User: The target is a DUF1330 domain-containing protein from Alphaproteobacteria.

Target sequence: MSTSPERQGAVAERIEKLIAAYGEGEGRPSRAQWQALAALPEEAPVTLLNFFKFRAEARYGTGSGEAPCTGAEAFSRYAAVSAPALERAGGHFKLLAPFGGSFIGADEDWDFVAAGSYPGRNAVLALFEDEDYRRCYVHRVAACERQKVFFCPA

Starting binder sequence: SAEAAQAFFDFFMRLLREFLESDGEVGITDEDIERLERMAEELRDYPGMEELFSGLIDELRELRQ

A model of the two together, with the target as the first chain:
């Protein structure tokens, strides 16, 4: 099922605003990654699978004014704000668990796994457009040594 | 365990949602905090998770003040 040209143009405009607000890379989606998400059928449910490795010490940018803290502490600042924002966008968490290890394939080193379910790709856009979410995202970036986020239609 | 982490988060979210939706009239009690602390202790074999959840409890304490 294809999305109409008018709706594709509107999604593209929203993506450009999100890129302007967040930037790309370093824990933020690239333009190509936004476009891949937007290519999903509008009505298809989507799950984002998040894998996080926390820094020992959070890294906020120079001049941020934040007192030193651990990565896990910084992540808790993000999670306390972002979890309600995810619910407002229509999402819910399917899984929240410590990383247990790689069962097949190359060894991976993570701390925390979270799977967020959304009714459609537009709910993911709405999450990133939430003002509280946008403002707290700096804590997620400061907290994480590495992160990977995959999306699945389901 | 994954069940312990999920249970913590579900209870944490319920407390937070009720507090925010009631504009603080539905309070977060000492008993609620103690329950969350016991759940976080069950994750002691995963130090990053235990620390994360202890931080979330601290966020709830700050909201009550």
């Amino acid at each position: 099922m294809s999305t109409s040209p008018e709706r594709q143009g509107a999604v593209a405009e929203r993506i450009e605003k999100l890129i302007a607000a967040y930037g790309e890379g370093e824990g933020r989606p690239s333009r190509a990654q936004w476009q891949a998400l937007a290519a999903l059928p509008e009505e298809a449910p989507v799950t984002l699978l998040n894998f996080f490795k926390f820094r020992a010490e959070a890294r906020y940018g120079t001049g941020s004014g934040e007192a030193p803290c651990t990565g896990a502490e910084a992540f808790s600042r993000y999670a306390a704000v972002s979890a309600p924002a995810l619910e407002r966008a229509g999402g819910h968490f399917k899984l929240l668990a410590p990383f247990g290890g790689s069962f097949i394939g190359a060894d991976e080193d993570w701390d925390f796994v979270a799977a967020g379910s959304y009714p459609g790709r537009n709910a993911v856009l709405a999450l990133f457009e939430d003002e509280d979410y946008r403002r707290c995202y700096v804590h997620r970036v400061a907290a994480c040594e590495r992160q990977k986020v995959f999306f699945c239609p389901a | 365990s994954a069940e312990a982490a999920q249970a913590f988060f579900d209870f944490f979210m319920r407390l937070l949602r009720e507090f925010l939706e009631s504009d603080g009239e539905v309070g977060i009690t000492d008993e609620d905090i103690e329950r969350l602390e016991r759940m976080a202790e069950e994750l002691r074999d995963y130090p990053g998770m235990e620390e994360l959840f202890s931080g979330l409890i601290d966020e709830l304490r700050e909201l009550r003040q």

Reply: Every structure and effect described here comes from computational prediction, not measurement.

User: The binder's Gln6, in helix 1, hydrogen-bonds to the backbone of target Leu96. Does changing glutamine 6 to isoleucine leave binding intact?

Reply: No, predicted binding is severely impaired, with no reliable placement on the target. Isoleucine cannot make that hydrogen bond, and its branched shape may fit poorly. The starting design remains the reference.

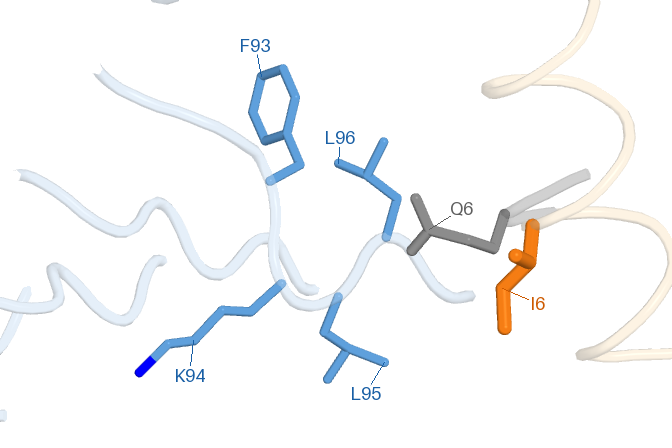
Glutamine 6 to isoleucine near target Lys94, Leu95 and Leu96, with the old side chain gray, the new one orange and target residues blue. In every panel, a dashed line is a polar contact in that particular model; the text goes by what most predictions agree on, which may be fewer bonds.

User: Leu56, in helix 3, rests on target Ser76, Ala79 and Ala80. Is leucine 56 to glutamine a neutral change?

Reply: No, it is predicted to be highly detrimental, and the binding mode becomes uncertain. These small target residues probably need a nonpolar partner.

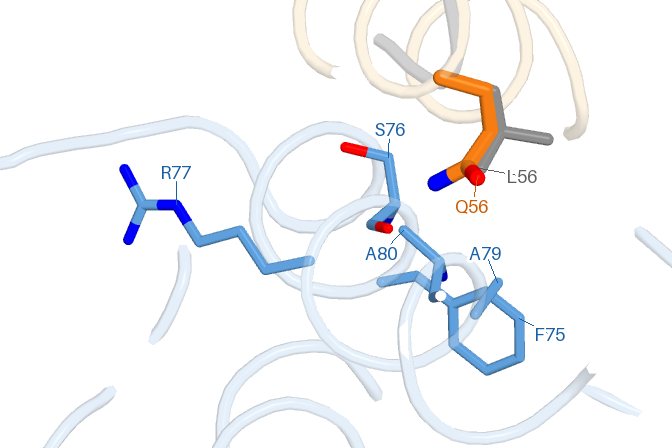
Leucine 56 to glutamine, overlaid on the reference pose near target Ser76, Ala79 and Ala80.

User: Binder Arg17 forms a salt bridge with target Glu87. With arginine 17 to lysine, plus leucine 56 to tyrosine on that same alanine patch, would binding suffer?

Reply: Yes, badly, in the prediction, which again finds no dependable arrangement. Lysine keeps the charge, so tyrosine's bulk is the likelier problem, though neither is tested alone.

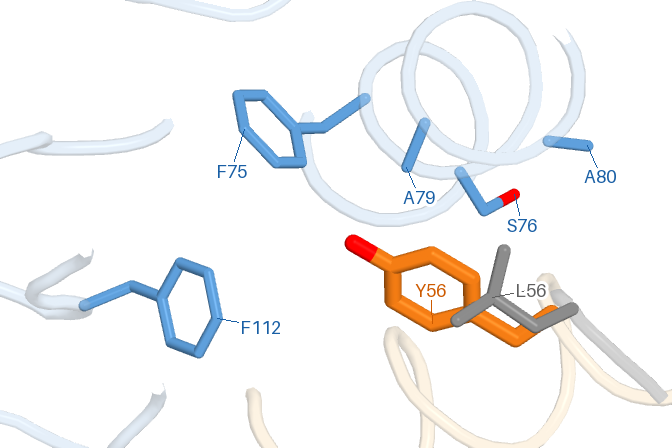
Leucine 56 to tyrosine near target Ser76, Ala79 and Ala80.

User: Gln6 bonds to target Leu96, and Leu52 touches target Phe75, Ser76 and Phe112. Do glutamine 6 to methionine and leucine 52 to phenylalanine leave binding intact?

Reply: Yes, and they improve predicted binding, making this the new reference. Met6 lies against target Leu95 and Leu96, so the original hydrogen bond is dispensable, and an unbranched chain may fit where isoleucine does not. Phe52 keeps leucine's partners, adds Ala79 and gains a backbone hydrogen bond to Ser76. Either substitution could account for the gain.

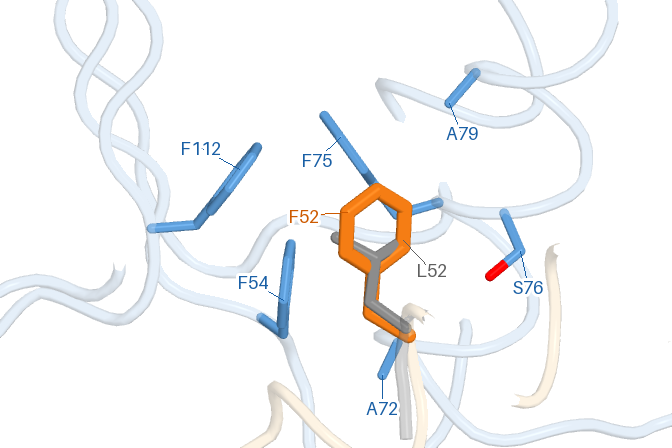
Leucine 52 to phenylalanine among target Phe75, Ser76, Ala79 and Phe112.

User: Gly48, in helix 3, only grazes target Phe54 and Ala72. Is glycine 48 to lysine neutral?

Reply: No, it is predicted to be beneficial, and the reference now includes it. Lys48 reaches target Asp111. A side chain probably fills empty space here, and may also steady the helix.

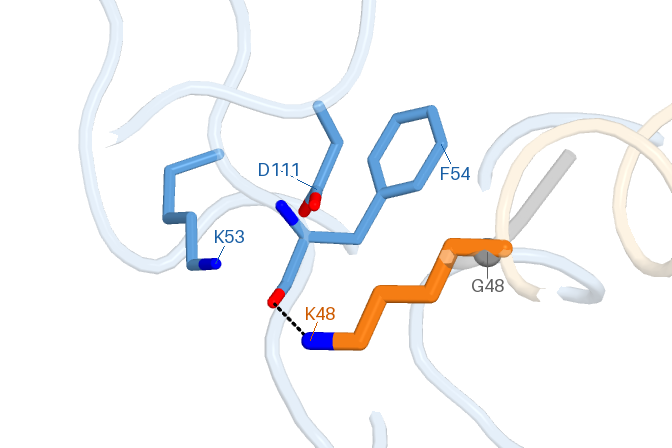
Glycine 48 to lysine near target Lys53, Phe54 and Asp111.

User: Ala2 brushes the target's strand from Leu95 to Pro98, and Gly55 brushes its Ser76. Would binding suffer with alanine 2 to aspartate and glycine 55 to histidine?

Reply: Yes, modelled binding suffers greatly. Asp2 meets target Ala97, His55 meets Glu73, and the binder's Phe52 loses its hydrogen bond. Charge beside a nonpolar strand, or crowding at position 55, could be responsible.

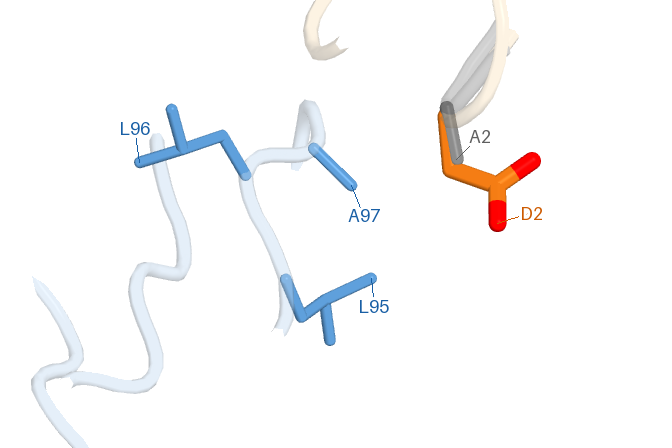
Alanine 2 to aspartate beside target Leu95, Leu96 and Ala97.

User: Glu51 hydrogen-bonds to target Thr70 and touches Ala72, close to the like-charged Glu73. Does glutamate 51 to lysine leave binding intact?

Reply: Yes, predicted binding is essentially untouched, and the reference stands. Lys51 contacts target Ala72 and Glu73. Relieving the repulsion may offset the lost hydrogen bond.

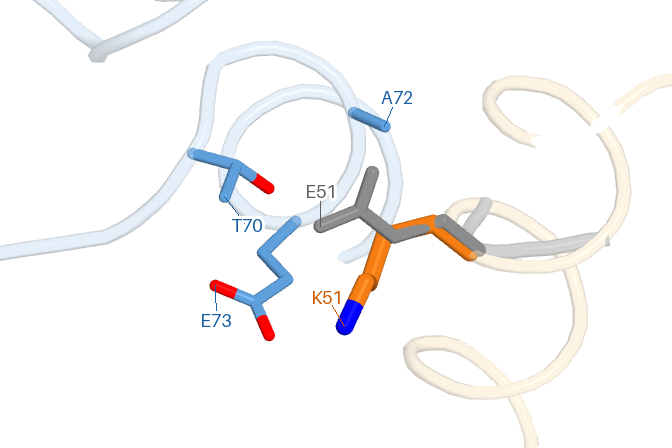
Glutamate 51 to lysine near target Thr70, Ala72 and Glu73.

User: Phe12 touches target Ala80, Leu20 touches Pro84, and Met49 touches Pro98 and Phe112. Is it neutral to combine phenylalanine 12 to leucine, leucine 20 to histidine and methionine 49 to glutamine?

Reply: No, the predicted loss is large. Gln49 keeps its partners and hydrogen-bonds to the backbone of target Asp111, but Leu12 and His20 lose steady contact. Weaker packing by helix 1 is a plausible cause.

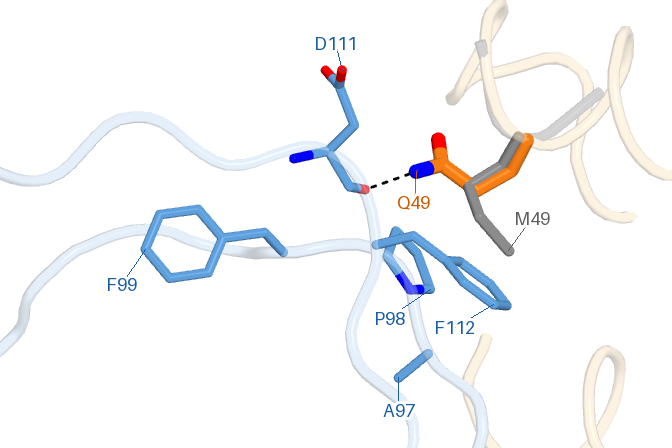
Methionine 49 to glutamine near target Pro98, Asp111 and Phe112.

User: Met13 lies on target Ala83, Pro84 and Glu87, while Phe52 contacts Phe75, Ser76, Ala79 and Phe112. Would binding suffer with methionine 13 to tryptophan and phenylalanine 52 to leucine?

Reply: Yes, it is expected to suffer heavily. Trp13 finds no lasting contact, perhaps being too large, and Leu52 gives up target Ala79. Both may contribute.

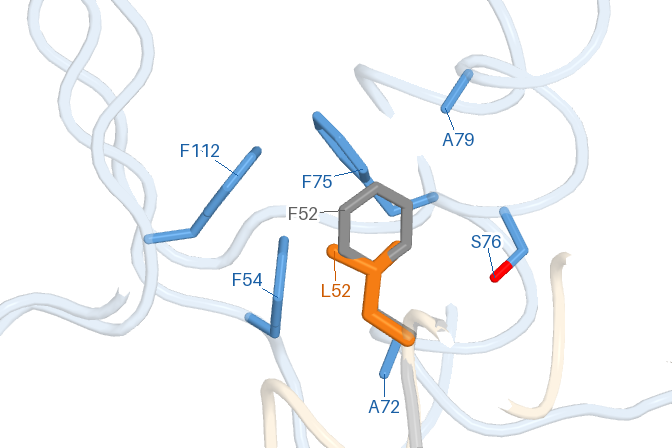
Phenylalanine 52 to leucine among target Phe75, Ser76, Ala79 and Phe112.

User: Phe12, Arg17 and Leu20 engage target Ala80, Glu87 and Pro84, respectively. Do phenylalanine 12 to glutamate, arginine 17 to tyrosine and leucine 20 to histidine leave binding intact?

Reply: No, they sharply impair predicted binding. None of the new residues holds on to the target. Losing nonpolar packing and the salt bridge together probably loosens helix 1.

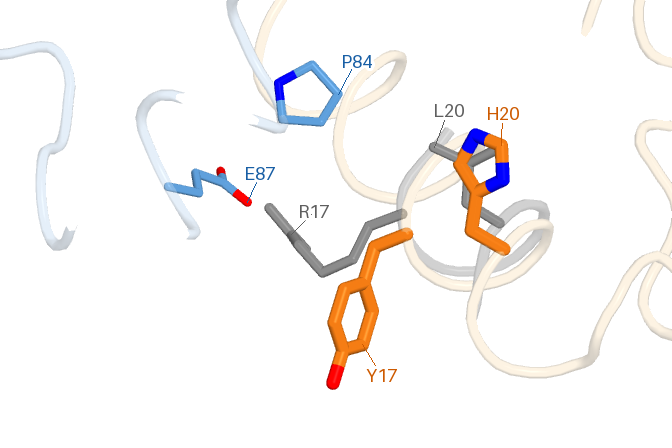
Arginine 17 to tyrosine and leucine 20 to histidine near target Pro84 and Glu87.

User: Arg17 pairs with target Glu87, Phe52 sits by Phe75 and Phe112, and Glu59 touches Arg77 and Ala80. Are arginine 17 to glutamate, phenylalanine 52 to tyrosine and glutamate 59 to alanine neutral together?

Reply: No, they are detrimental in the prediction. Tyr52 keeps its contacts and adds target Phe54, Ala59 hardly reaches Ala80, and Glu17 faces Glu87. That repulsion is a likely contributor, though it is not isolated.

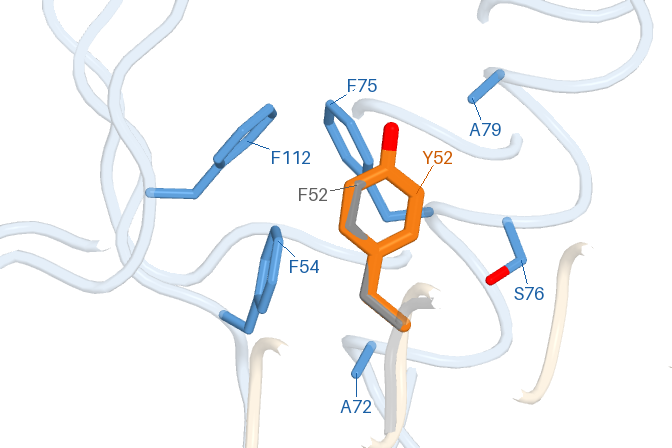
Phenylalanine 52 to tyrosine near target Phe54, Phe75 and Phe112.

User: Lys48 leans on target Asp111. If lysine 48 to glutamine were made, would binding suffer?

Reply: No, it is predicted to hold steady, and the reference keeps lysine. Gln48 touches target Asp111 and Phe54, suggesting that having a side chain here matters more than its charge.

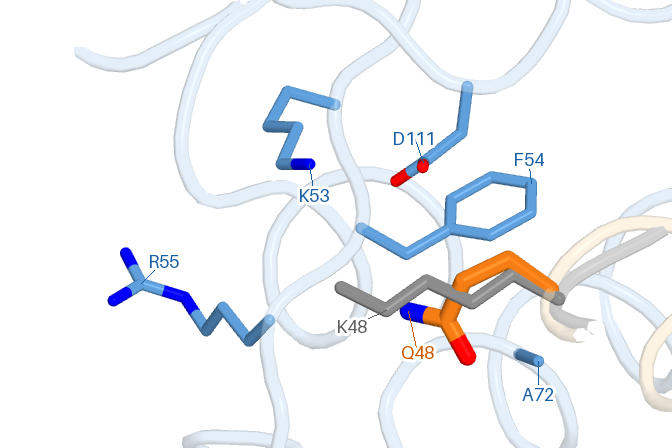
Lysine 48 to glutamine near target Phe54 and Asp111.

User: Phe12 contacts target Ala80, Met49 contacts Pro98 and Phe112, and Leu56 covers Ser76, Ala79 and Ala80. Do phenylalanine 12 to isoleucine, methionine 49 to arginine and leucine 56 to aspartate leave binding intact?

Reply: No, predicted binding falls steeply, and no credible complex emerges. Two charges on largely nonpolar patches are probably costly, in keeping with glutamine's effect at position 56.

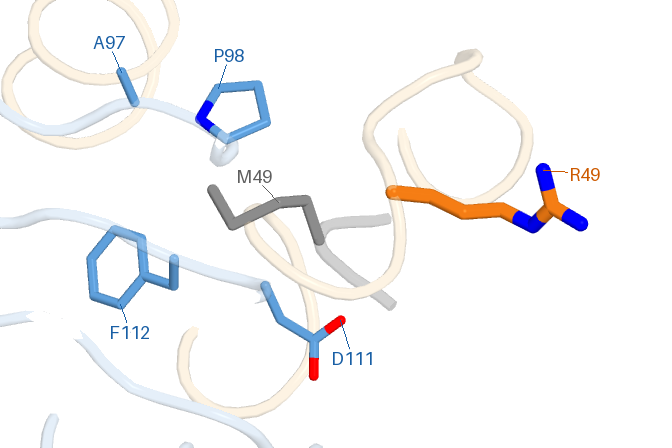
Methionine 49 to arginine, overlaid on the reference pose near target Pro98, Asp111 and Phe112.

User: Met13 touches target Ala83, Pro84 and Glu87, Glu50 has no steady partner, and Glu59 touches Arg77 and Ala80. Is the combination of methionine 13 to alanine, glutamate 50 to tyrosine and glutamate 59 to isoleucine neutral?

Reply: No, it is beneficial to predicted binding and becomes the reference. Ile59 settles on target Ser76 and Ala80, Ala13 just skims Glu87, and Tyr50 stays off the target. The binder's Met6, Leu16 and Leu43 gain contacts with target Lys94, Ala80 and Pro98, respectively. More nonpolar cover and a slight reseating may explain it, but no single substitution can be credited.

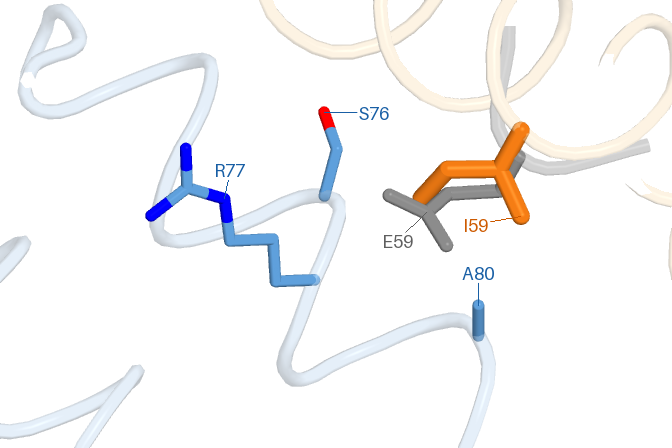
Glutamate 59 to isoleucine near target Ser76, Arg77 and Ala80.

User: Ala5 touches target Leu96, Asp32 has no steady contact, and Tyr46, in a loop, rests on Pro98. Would binding suffer with alanine 5 to valine, aspartate 32 to histidine and tyrosine 46 to histidine?

Reply: Yes, predicted binding suffers. Val5 spreads across target Leu96, Ala97 and Pro98, His32 stays clear, and His46 still meets Pro98, although the binder's Leu43 loses it. These contacts do not clearly explain the decline.

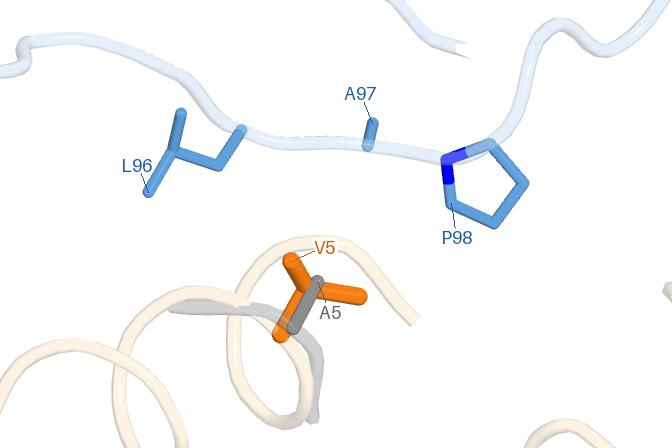
Alanine 5 to valine beside target Leu96, Ala97 and Pro98.

User: Ala13 skims target Glu87, Leu16 touches Ala80 and Pro84, and Met49 touches Pro98 and Phe112. Do alanine 13 to threonine, leucine 16 to tyrosine and methionine 49 to isoleucine leave binding intact?

Reply: Yes, it is essentially untouched in the prediction, so the reference stays. Thr13 reaches target Pro84, Tyr16 keeps both partners, and Ile49 adds Asp111, which now forms a salt bridge with binder Lys48. Preserved nonpolar packing probably explains the tolerance.

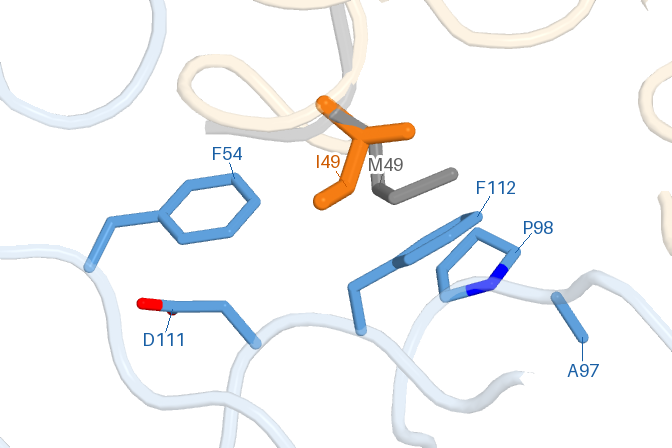
Methionine 49 to isoleucine near target Pro98, Asp111 and Phe112.

User: Which design is best overall, and what does this target want?

Reply: The best carries Met6, Ala13, Lys48, Tyr50, Phe52 and Ile59, and is predicted to bind far better than the start.

Final sequence: SAEAAMAFFDFFARLLREFLESDGEVGITDEDIERLERMAEELRDYPKMYEFFSGLIDILRELRQ

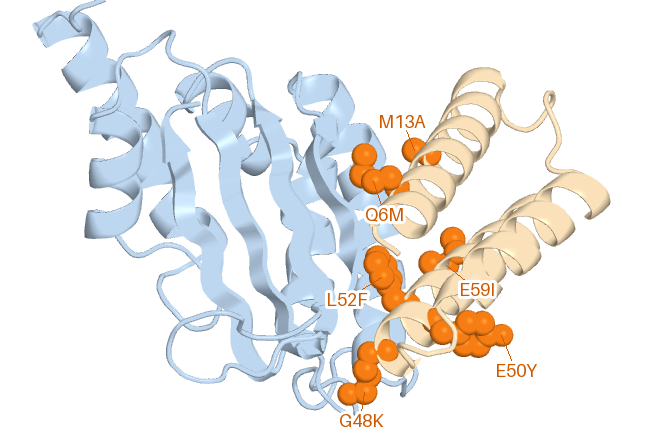
The final complex, with the target pale blue, the binder pale orange and side chains that differ from the start as orange spheres.

The predictions favor a mostly nonpolar face on binder helices 1 and 3. Met6 and Phe9 cover the target's strand around Leu96, while Phe12, Leu16, Leu56 and Ile59 surround its Ala80. Phe52 supplies an aromatic ring beside target Phe75 and Phe112, and Leu43, Tyr46 and a nonpolar residue at 49 cover Pro98. At the edges, the predictions favor Arg17 opposite target Glu87, a small residue at 13, and lysine or glutamine at 48, while 51 accepts either charge.

The clearest things to avoid are isoleucine at 6 and glutamine at 56. Combined substitutions also suggest, less firmly, avoiding bulk at 13, 55 and 56, charge at 2, 49 and 56, and the loss of Phe12, Arg17 or Leu20.